# Reading an antibody interface: a guided set of questions

Target, an adenylyltransferase SoFic-like C-terminal domain-containing protein from Gracilimonas (possibly one domain of it): MISHKPEYYSLLRGVTEQQDWEPWLIFMLKAVEVTAEKTMKRIDDIRILLDEILEEAKHKLPDRVYSKELIELLFEQPYCKVKFLVDRNLAKRQTAADYLKELERAGILKSKQVGREMLYLNTRLYELLSS
Starting binder, an antibody Fv with a heavy and a light chain: VH: QVQLVQSGAEVKKPGASVKVSCKASGYSSDYYYINWVRQAPGQGLEWIGWIILNSGFVKYNEKFKGRVTMTRDTSISTAYMELSRLRSDDTAVYYCATYTFKPYRALDYWGQGTLVTVSS VL: DIQMTQSPSSLSASVGDRVTITCKASQNIRFALAWFQQKPGKAPKALIYSADDLFSGVPSRFSGSGSGTDFTLTISSLQPEDFATYYCQQYRSSPWTFGQGTKLEIK

Modelled complex:
């Protein structure tokens, strides 16, 4: 909407001064349409990446570690920590730490020490969202 | 800027194998999906598969099942595609290609191509 | 496998013409379509991704449209450097597949 600022103000003046709602509504509906299309494309890309990482993880992780629910958790945000797995009842603390280390060993996550906490980054998701 | 440099042309007999290399440089991401695409003379493009350079995970086009193996050497940023039991209709230019995550999966960087000729 | 069918197979046009090439997918691929330009002896060059988004450095005379199964590449005013073969490609699902190509020639 900001990129169309002059048109926005011209149409708004038409509404206030001339009671001309149609051009304003068409402008607003077009802006919503453009935003929705961009969001759909991003959702499609995230879904495709999730499906690829599910296949990668199923191939690379031990059966005791792999679950669809574990991999889906990695897509709630582009980082993970032991507490997230515990809160989702995927594993208790020690086992959750083991799962995250296995995901790093497989190349699916990358660890980074941040203060007292170890964070595990889903760097592919991060790059996808930062576009 | 990402660059992909491929090994030189090869001439092979039916039944042999060929291994084409693709050296990647200039990338800014931890993950590169190196795709292999071939083009027979006067024909269109055919996707063979991809390998993730850093993890080594592969995905193959089922058409090449049992004949294609993709590997990599991360120490020299190089991917390899090996095609075995070559036939005359495997004569083609073999390209490696990659994408970044901006845009995702759309192949925007291509190697120069490697001509593989299979003849008796 | 998702089959990609381009039309026409070849096309003759003059500099300055508006050119339209179509691509039809055998299944819904939503927006996961790319367009490529290829000149003889060279690797393909990416033009468009996500059906209608231009790659950086691609001239604005190129545009894409469509979603789902029916897609169009348009060149609004043909330039001498645009004579090439054009391919569409779906990247929705494996195996990734290309259209058979459209050769654009000088009339």
């Amino acid at each position: 909407m900001i990129s169309h600022k002059p048109e926005y103000y011209s149409l708004l003046r038409g509404v206030t001064e001339q009671q001309d709602w149609e051009p304003w509504l068409i402008f607003m509906l077009k802006a919503v349409e453009v935003t929705a299309e961009k969001t759909m494309k991003r959702i499609d890309d995230i879904r495709i990446l999730l499906d690829e990482i599910l296949e990668e993880a199923k191939h690379k992780l031990p059966d005791r570690v792999y679950s669809k629910e574990l991999i889906e958790l990695l897509f709630e945000q582009p980082y993970c920590k032991v507490k997230f797995l515990v809160d989702r009842n995927l594993a208790k603390r020690q086992t959750a730490a083991d799962y995250l280390k296995e995901l790093e060993r497989a190349g699916i996550l990358k660890s980074k020490q941040v203060g007292r906490e170890m964070l595990y980054l889903n760097t592919r998701l991060y790059e996808l969202l930062s576009s | 800027q990402v660059q992909l440099v491929q090994s030189g042309a090869e001439v092979k007999k039916p039944g042999a194998s060929v291994k084409v290399s693709c050296k990647a440089s200039g990338y800014s991401s931890d993950y590169y999906y190196i795709n292999w695409v071939r083009q027979a003379p006067g024909q269109g493009l055919e996707w063979i598969g991809w390998i993730i350079l850093n993890s080594g995970f592969v995905k193959y086009n089922e058409k090449f099942k049992g004949r294609v193996t993709m590997t990599r050497d991360t120490s020299i940023s190089t991917a390899y595609m090996e095609l075995s039991r070559l036939r005359s209709d495997d004569t083609a230019v073999y390209y490696c290609a990659t994408y970044t995550f901006k845009p995702y999966r759309a192949l925007d960087y291509w190697g120069q191509g490697t001509l593989v000729t299979v003849s008796s | 496998d998702i089959q990609m069918t381009q039309s026409p197979s070849s096309l003759s046009a003059s500099v300055g013409d508006r050119v339209t090439i179509t691509c039809k997918a055998s299944q819904n691929i939503r927006f996961a379509l790319a367009w490529f330009q290829q000149k003889p002896g060279k690797a393909p060059k990416a033009l468009i991704y996500s059906a209608d988004d231009l790659f950086s450095g691609v001239p604005s005379r190129f545009s894409g449209s469509g979603s789902g199964t029916d897609f169009t590449l348009t060149i609004s005013s043909l330039q001498p450097e645009d004579f090439a073969t054009y391919y569409c490609q779906q990247y929705r699902s494996s195996p990734w597949t290309f259209g058979q190509g459209t050769k654009l020639e000088i009339k």

Residues are numbered sequentially along each chain. The structures and binding effects described here are computed and, however plausible, have not been measured.

The binder sits mainly on a target helix rich in acidic residues: Glu37, Asp44, Asp45, Glu52, Glu55 and Glu56. Lys41 and Lys60 interrupt that negative charge, and Met40, Ile48 and Leu49 add greasy surface. A second patch holds Lys110, Arg124, Glu127 and Ser131. In the starting design, the light chain covers the Glu37 to Asp44 end, while the heavy chain spans the rest.

Each design below adds two mutations to the best design so far, and they are kept only if the new design is predicted to bind better.

## Heavy Tyr33Asp with light Ser50Glu

Does the variant with heavy Tyr33Asp and light Ser50Glu show enhanced affinity over the best design so far? No, it is predicted to be greatly diminished, so the starting design stands. Heavy Tyr33, in CDR-H1, hydrogen-bonds to target Arg124 and lies against it. Light Ser50, in CDR-L2, touches target Lys41 and hydrogen-bonds to it through its backbone. The variant gives no reliable pose, so its new contacts cannot be read. One likely factor is that Asp33 lacks the aromatic ring that covers Arg124.

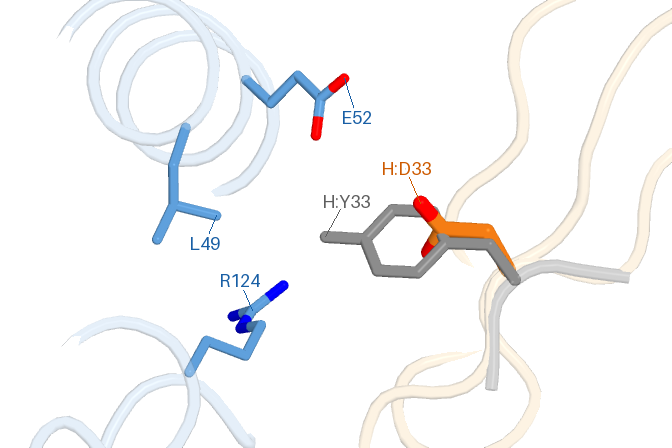
Heavy Tyr33Asp laid onto the earlier design's pose, with the old side chain gray, the new one orange, and target Leu49, Glu52 and Arg124 blue. These views use one predicted model apiece and draw its polar contacts as dashes; the text counts only contacts that most of the models share.

## Heavy Ser29Phe with heavy Arg105Glu

Can you tell whether the variant with heavy Ser29Phe and heavy Arg105Glu is better, worse or the same for binding the target? Worse, by a large predicted margin, and neither mutation is kept. Heavy Ser29, in CDR-H1, hydrogen-bonds to target Glu127. Heavy Arg105, in CDR-H3, forms a salt bridge with target Glu52 and rests on Ile48. Again the predicted pose is too uncertain to interpret. Glu105 probably hurts, since it reverses the charge facing an acidic helix, but the pair does not isolate its effect.

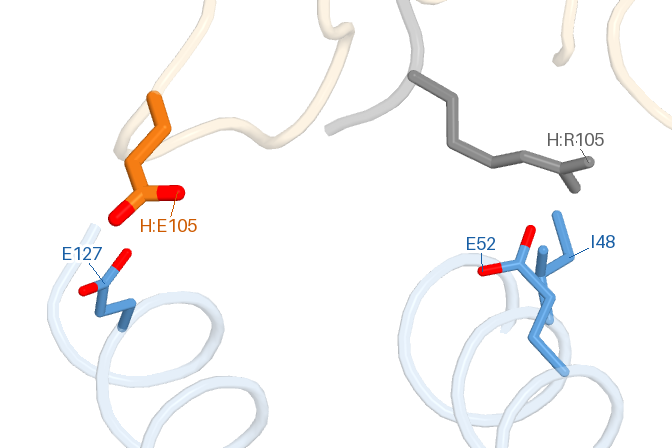
Heavy Arg105Glu laid onto the earlier design's pose, with target Ile48, Glu52 and Glu127.

## Heavy Tyr33Leu with light Asp52Pro

Weaker or stronger: the binder with heavy Tyr33Leu and light Asp52Pro? Much weaker, according to the prediction, so the starting design remains the reference. Heavy Tyr33 contributes its ring and a hydrogen bond at target Arg124. Light Asp52, in CDR-L2, makes a salt bridge with target Lys41, although its negative charge also sits close to Glu37. No dependable pose emerges for the variant. Leu33 and Pro52 both have nonpolar side chains, so a plausible reason is that neither can replace the polar contacts lost.

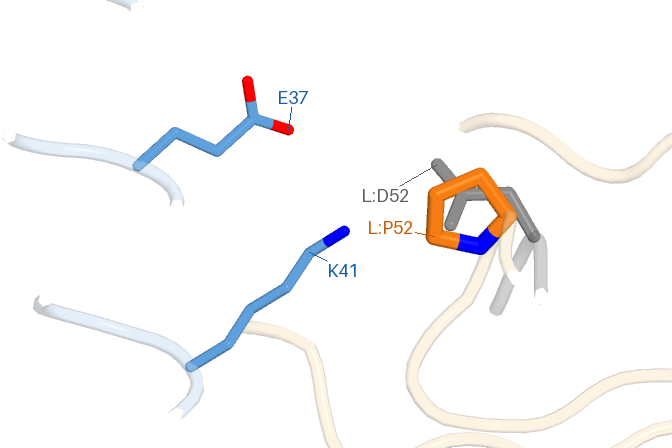
Light Asp52Pro beside target Glu37 and Lys41.

## Heavy Phe101Trp with light Ser50Trp

Is the variant with heavy Phe101Trp and light Ser50Trp a stronger or weaker binder than the best design so far? Weaker, by prediction, and it is set aside. Heavy Phe101, in CDR-H3, lies against target Arg124 and Glu127. Trp101 touches Leu49, Arg124 and Leu128 and hydrogen-bonds to Glu127, while light Trp50 keeps its Lys41 contacts and reaches Asp44 and Asp45. Yet heavy Tyr104 loses its hydrogen bond to Glu52 and its contacts with Asp45 and Ile48. Perhaps the bulkier side chains gain local contact at the expense of their neighbor.

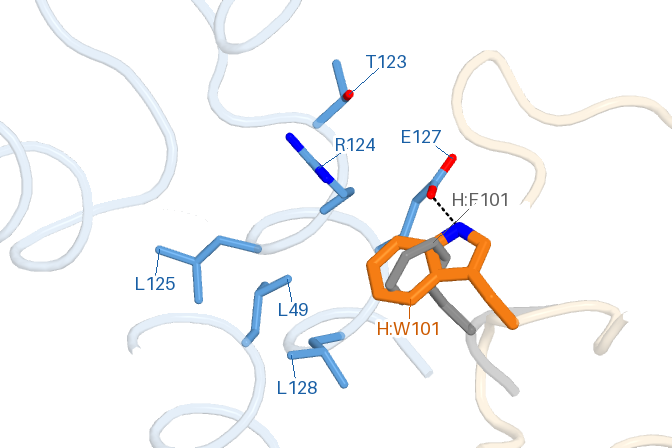
Heavy Phe101Trp among target Leu49, Thr123, Arg124, Leu125, Glu127 and Leu128.

## Light Ser50Glu with light Arg92Tyr

Is this binder improved by light Ser50Glu and light Arg92Tyr? It appears not; predicted binding worsens, and the starting design stays in place. Glu50 keeps the contacts with target Lys41 and adds a salt bridge with Arg42, but it also brings negative charge near Asp45. Arg92, in CDR-L3, has a salt bridge with target Asp44, whereas Tyr92 only grazes Ile48. Heavy Arg105 also loses its salt bridge with Glu52. The likely theme is charge: both mutations make the binder less positive beside an acidic surface.

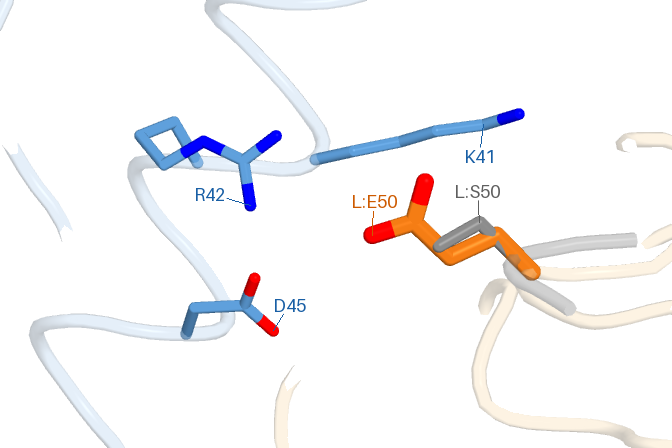
Light Ser50Glu beside target Lys41, Arg42 and Asp45.

## Heavy Tyr33Trp with light Arg30Trp

Is the variant with heavy Tyr33Trp and light Arg30Trp predicted to be the better binder here? No, it is predicted to be far worse, and the best design so far is unchanged. Trp33 still lies against target Arg124 but loses the hydrogen bond that Tyr33 makes. Light Trp30, in CDR-L1, still touches Asp44 but cannot form the salt bridge that Arg30 does. Both positions keep their contact and lose their polar partner, which may explain the drop, though the share of each is unknown.

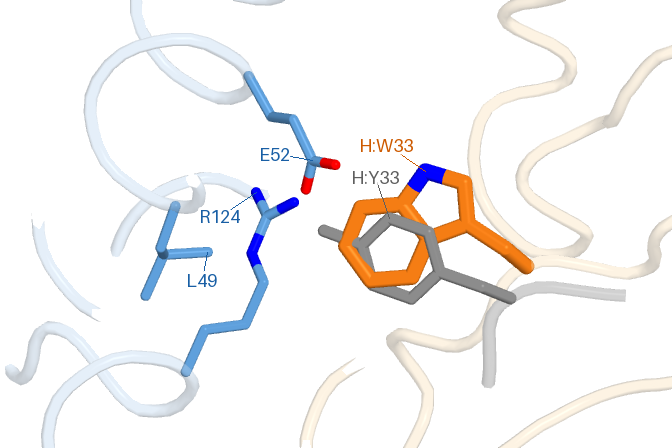
Heavy Tyr33Trp beside target Leu49, Glu52 and Arg124.

## Heavy Tyr31Asp with light Phe31Leu

Does the variant with heavy Tyr31Asp and light Phe31Leu show enhanced affinity over the best design so far? No, the prediction is a large loss, so both mutations are dropped. Heavy Tyr31, in CDR-H1, hydrogen-bonds to the backbone of target Gly107 and lies against Arg124. Asp31 keeps the Arg124 contact and hydrogen-bonds to Thr123 instead, but neighboring Asp30 loses its salt bridge with Lys110. Light Phe31, in CDR-L1, touches Glu37, Met40 and Lys41; Leu31 reaches only Lys41. The smaller, nonaromatic Leu31 probably covers less of the helix.

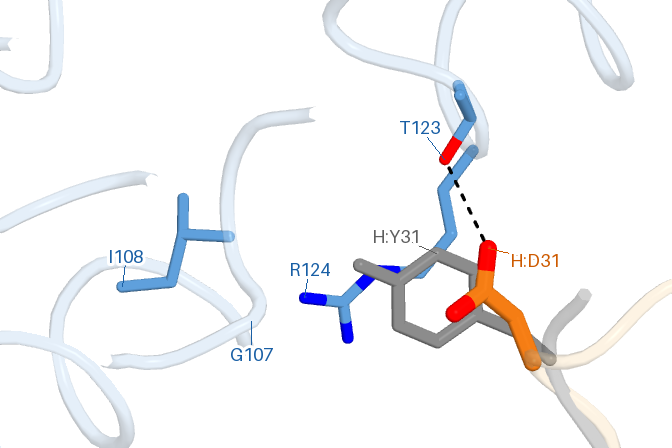
Heavy Tyr31Asp near target Gly107, Ile108, Thr123 and Arg124.

## Heavy Phe101Met with heavy Lys102Arg

Can you tell whether the variant with heavy Phe101Met and heavy Lys102Arg is better, worse or the same for binding the target? Better, by prediction, and both mutations are carried forward. Met101 retains contact with target Arg124 and Glu127 and adds Leu49. Arg102 extends Lys102's contact with Ser131 to Glu127 and Ser130. Heavy Tyr33 gains a hydrogen bond to Glu52, though Arg105 gives up its salt bridge there. Arg102 keeps a positive charge beside acidic Glu127, which may help, but the two mutations are not separated.

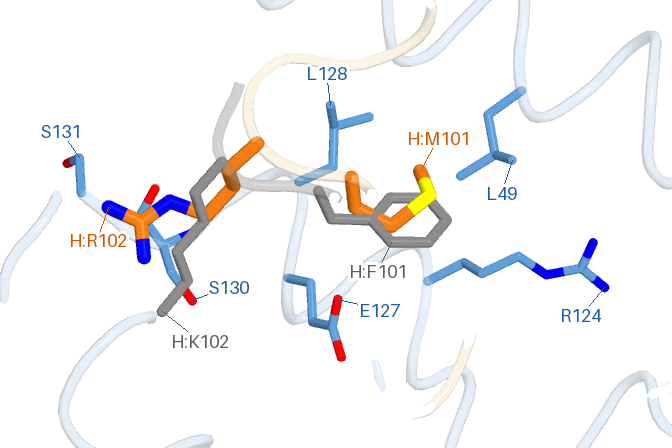
Heavy Phe101Met and Lys102Arg near target Leu49, Arg124, Glu127, Leu128, Ser130 and Ser131.

## Heavy Tyr31Asn with light Asp52Asn

Weaker or stronger: the binder with heavy Tyr31Asn and light Asp52Asn? Stronger, the prediction says, and this pair joins the best design so far. Heavy Asn31 exchanges the Gly107 hydrogen bond for ones to target Thr123 and Glu127, while still resting on Arg124. Light Asn52 replaces the Lys41 salt bridge with hydrogen bonds to both Lys41 and Glu37. Neutral, polar Asn probably suits these mixed-charge spots because it avoids repelling the nearby glutamates.

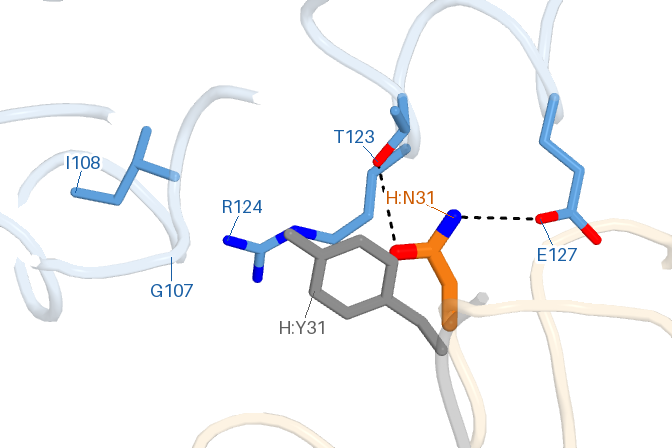
Heavy Tyr31Asn near target Gly107, Ile108, Thr123, Arg124 and Glu127.

## Heavy Tyr104Phe with light Phe31Tyr

Is the variant with heavy Tyr104Phe and light Phe31Tyr a stronger or weaker binder than the best design so far? Weaker, as predicted, so neither mutation is kept. Heavy Tyr104, in CDR-H3, lies on target Asp45, Ile48 and Leu49 and hydrogen-bonds to Glu52. Phe104 keeps the nonpolar contacts and adds Leu128, but lacks the hydroxyl group and loses that hydrogen bond, a plausible cause. Light Tyr31 touches the same residues as Phe31. Heavy Arg105 shifts its salt bridge from Asp45 to Glu52.

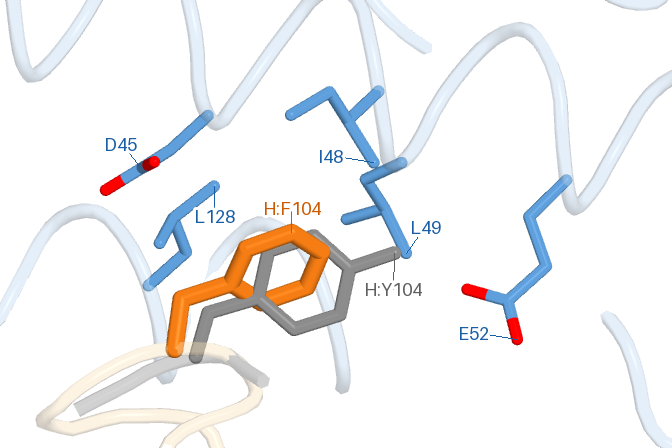
Heavy Tyr104Phe, paired with light Phe31Tyr, near target Asp45, Ile48, Leu49, Glu52 and Leu128.

## Heavy Asn54Gly with heavy Tyr104Phe

Is this binder improved by heavy Asn54Gly and heavy Tyr104Phe? It appears not; predicted binding worsens, and the best design so far holds. Position 54, in CDR-H2, has no steady target contact with either residue. Phe104 again gains Leu128 and loses the hydrogen bond to Glu52. That missing polar contact is the likelier explanation, although an indirect effect of Gly54 cannot be excluded.

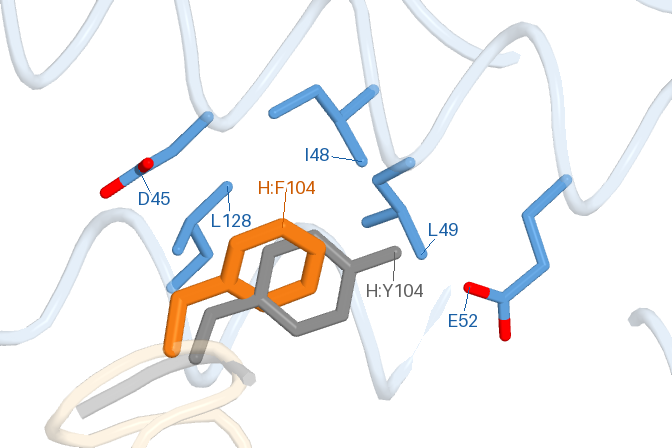
Heavy Tyr104Phe, paired with heavy Asn54Gly, near target Asp45, Ile48, Leu49, Glu52 and Leu128.

## Heavy Ser28Asn with heavy Tyr104Phe

Is the variant with heavy Ser28Asn and heavy Tyr104Phe predicted to be the better binder here? No, it is predicted to be worse, and the pair is discarded. Position 28, in CDR-H1, makes no steady target contact before or after. Phe104 once more loses the hydrogen bond to Glu52, and heavy Tyr33 and Trp50 also lose their contacts with that residue. Weaker engagement of polar Glu52 is a reasonable inference.

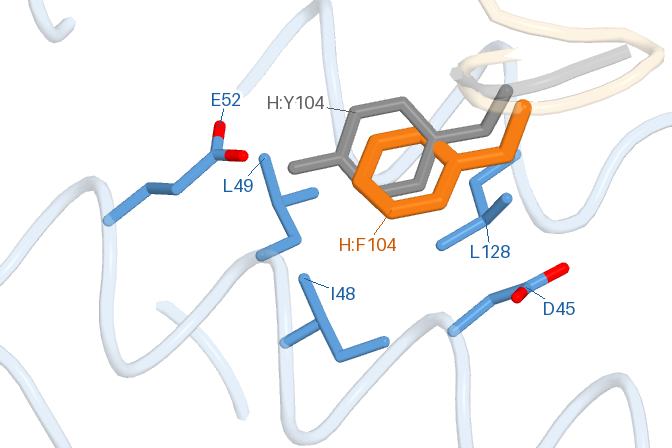
Heavy Tyr104Phe, paired with heavy Ser28Asn, near target Asp45, Ile48, Leu49, Glu52 and Leu128.

## Light Phe31Tyr with light Ser94His

Does the variant with light Phe31Tyr and light Ser94His show enhanced affinity over the best design so far? No, it is predicted to be diminished, and the earlier residues stay. Tyr31 keeps target Glu37 and Lys41 but loses Met40. Ser94, in CDR-L3, has no steady contact, and His94 makes only a marginal one with Glu52. Tyr's added polarity may suit Met40 poorly, but these contacts do not settle the cause.

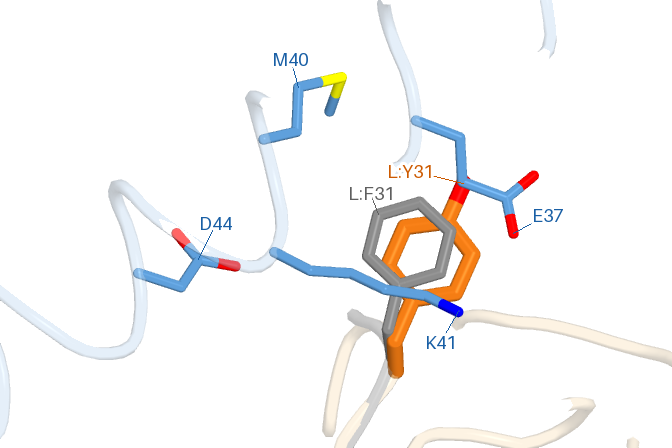
Light Phe31Tyr near target Glu37, Met40, Lys41 and Asp44.

## Heavy Ser55Asp with heavy Arg105Gln

Can you tell whether the variant with heavy Ser55Asp and heavy Arg105Gln is better, worse or the same for binding the target? Worse, by prediction, so neither change is adopted. Heavy Ser55, in CDR-H2, hydrogen-bonds to target Lys60. Asp55 forms a salt bridge there, but its charge sits close to Glu56. Gln105 trades Arg105's salt bridge with Asp45 for a hydrogen bond and loses Ile48. Both mutations reduce positive charge or add negative charge near acidic residues, a plausible reason for the loss.

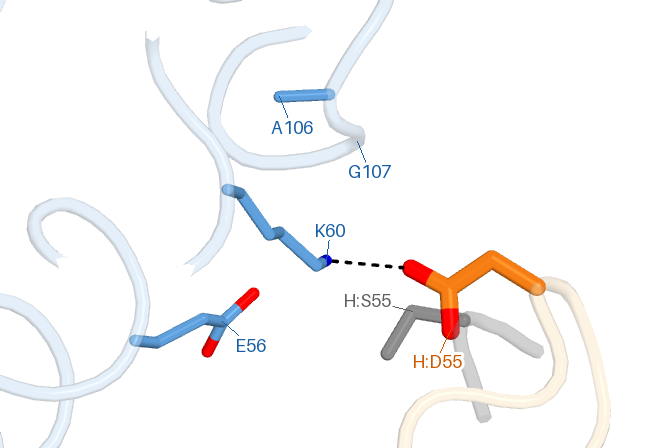
Heavy Ser55Asp near target Glu56, Lys60, Ala106 and Gly107.

## Heavy Arg105Asp with light Phe31Gly

Weaker or stronger: the binder with heavy Arg105Asp and light Phe31Gly? Far weaker, the prediction suggests, and the best design so far is retained. Arg105 pairs with target Asp45 and rests on Ile48, while light Phe31 covers Glu37, Met40 and Lys41. The variant yields no trustworthy pose. Asp105 puts negative charge opposite an acidic helix, and Gly31 has no side chain to cover it, so both changes could plausibly contribute.

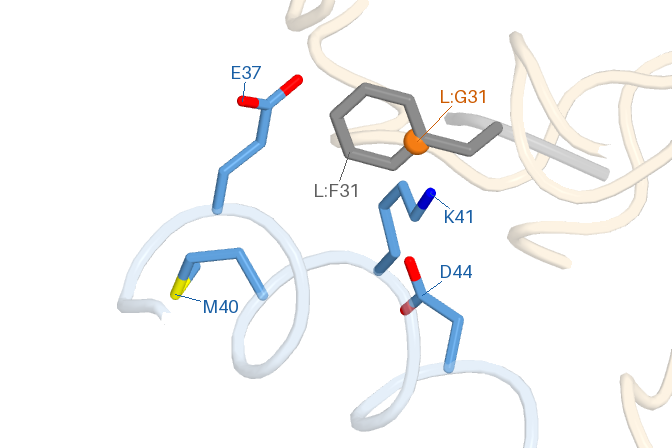
Light Phe31Gly near target Glu37, Met40, Lys41 and Asp44.

## The overall best design

Which design finishes ahead? It is the one combining heavy Phe101Met, Lys102Arg and Tyr31Asn with light Asp52Asn, and it is predicted to bind far better than the starting design.

Final binder: VH: QVQLVQSGAEVKKPGASVKVSCKASGYSSDNYYINWVRQAPGQGLEWIGWIILNSGFVKYNEKFKGRVTMTRDTSISTAYMELSRLRSDDTAVYYCATYTMRPYRALDYWGQGTLVTVSS VL: DIQMTQSPSSLSASVGDRVTITCKASQNIRFALAWFQQKPGKAPKALIYSANDLFSGVPSRFSGSGSGTDFTLTISSLQPEDFATYYCQQYRSSPWTFGQGTKLEIK

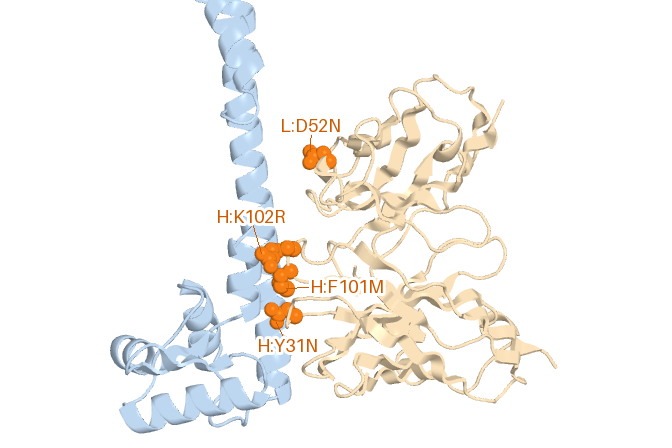
The whole final complex, with the target pale blue, the binder pale orange, and side chains that differ from the start shown as orange spheres.

## What does this target want from a binder?

The predictions favor positive side chains facing the acidic helix. Heavy Arg105 is the clearest case: Glu, Asp and Gln there all appear in weaker designs, though always with a second mutation. Light Arg30 and Arg92, which pair with target Asp44, follow the same logic on thinner evidence.

Aromatic residues matter where they also suit their surroundings. Heavy Tyr33 appears to need both its ring and its polar group, since designs with Asp, Leu or Trp are all much weaker. Heavy Tyr104 seems to need its hydroxyl group, as every design with Phe loses the hydrogen bond to Glu52 and ranks lower. Light Phe31 looks best left alone; Leu, Tyr and Gly all accompany losses.

Near mixed charges, neutral polar residues look useful. Asn at heavy 31 and light 52 arrives in an improved design, while heavy Asp31 and light Pro52 appear in much weaker ones. Small Ser at light 50 and heavy 55 also seems preferable to the acidic replacements tried, and Trp at light 50 brings no predicted gain. At heavy 101 and 102, flexible Met and positive Arg improve the design together, whereas Trp101 appears in a weaker one.

What should be avoided, then, is added negative charge near the acidic helix, loss of polar partners, and bulk that may disturb neighboring contacts. Because the mutations are tested in pairs, these remain working preferences, not proven rules.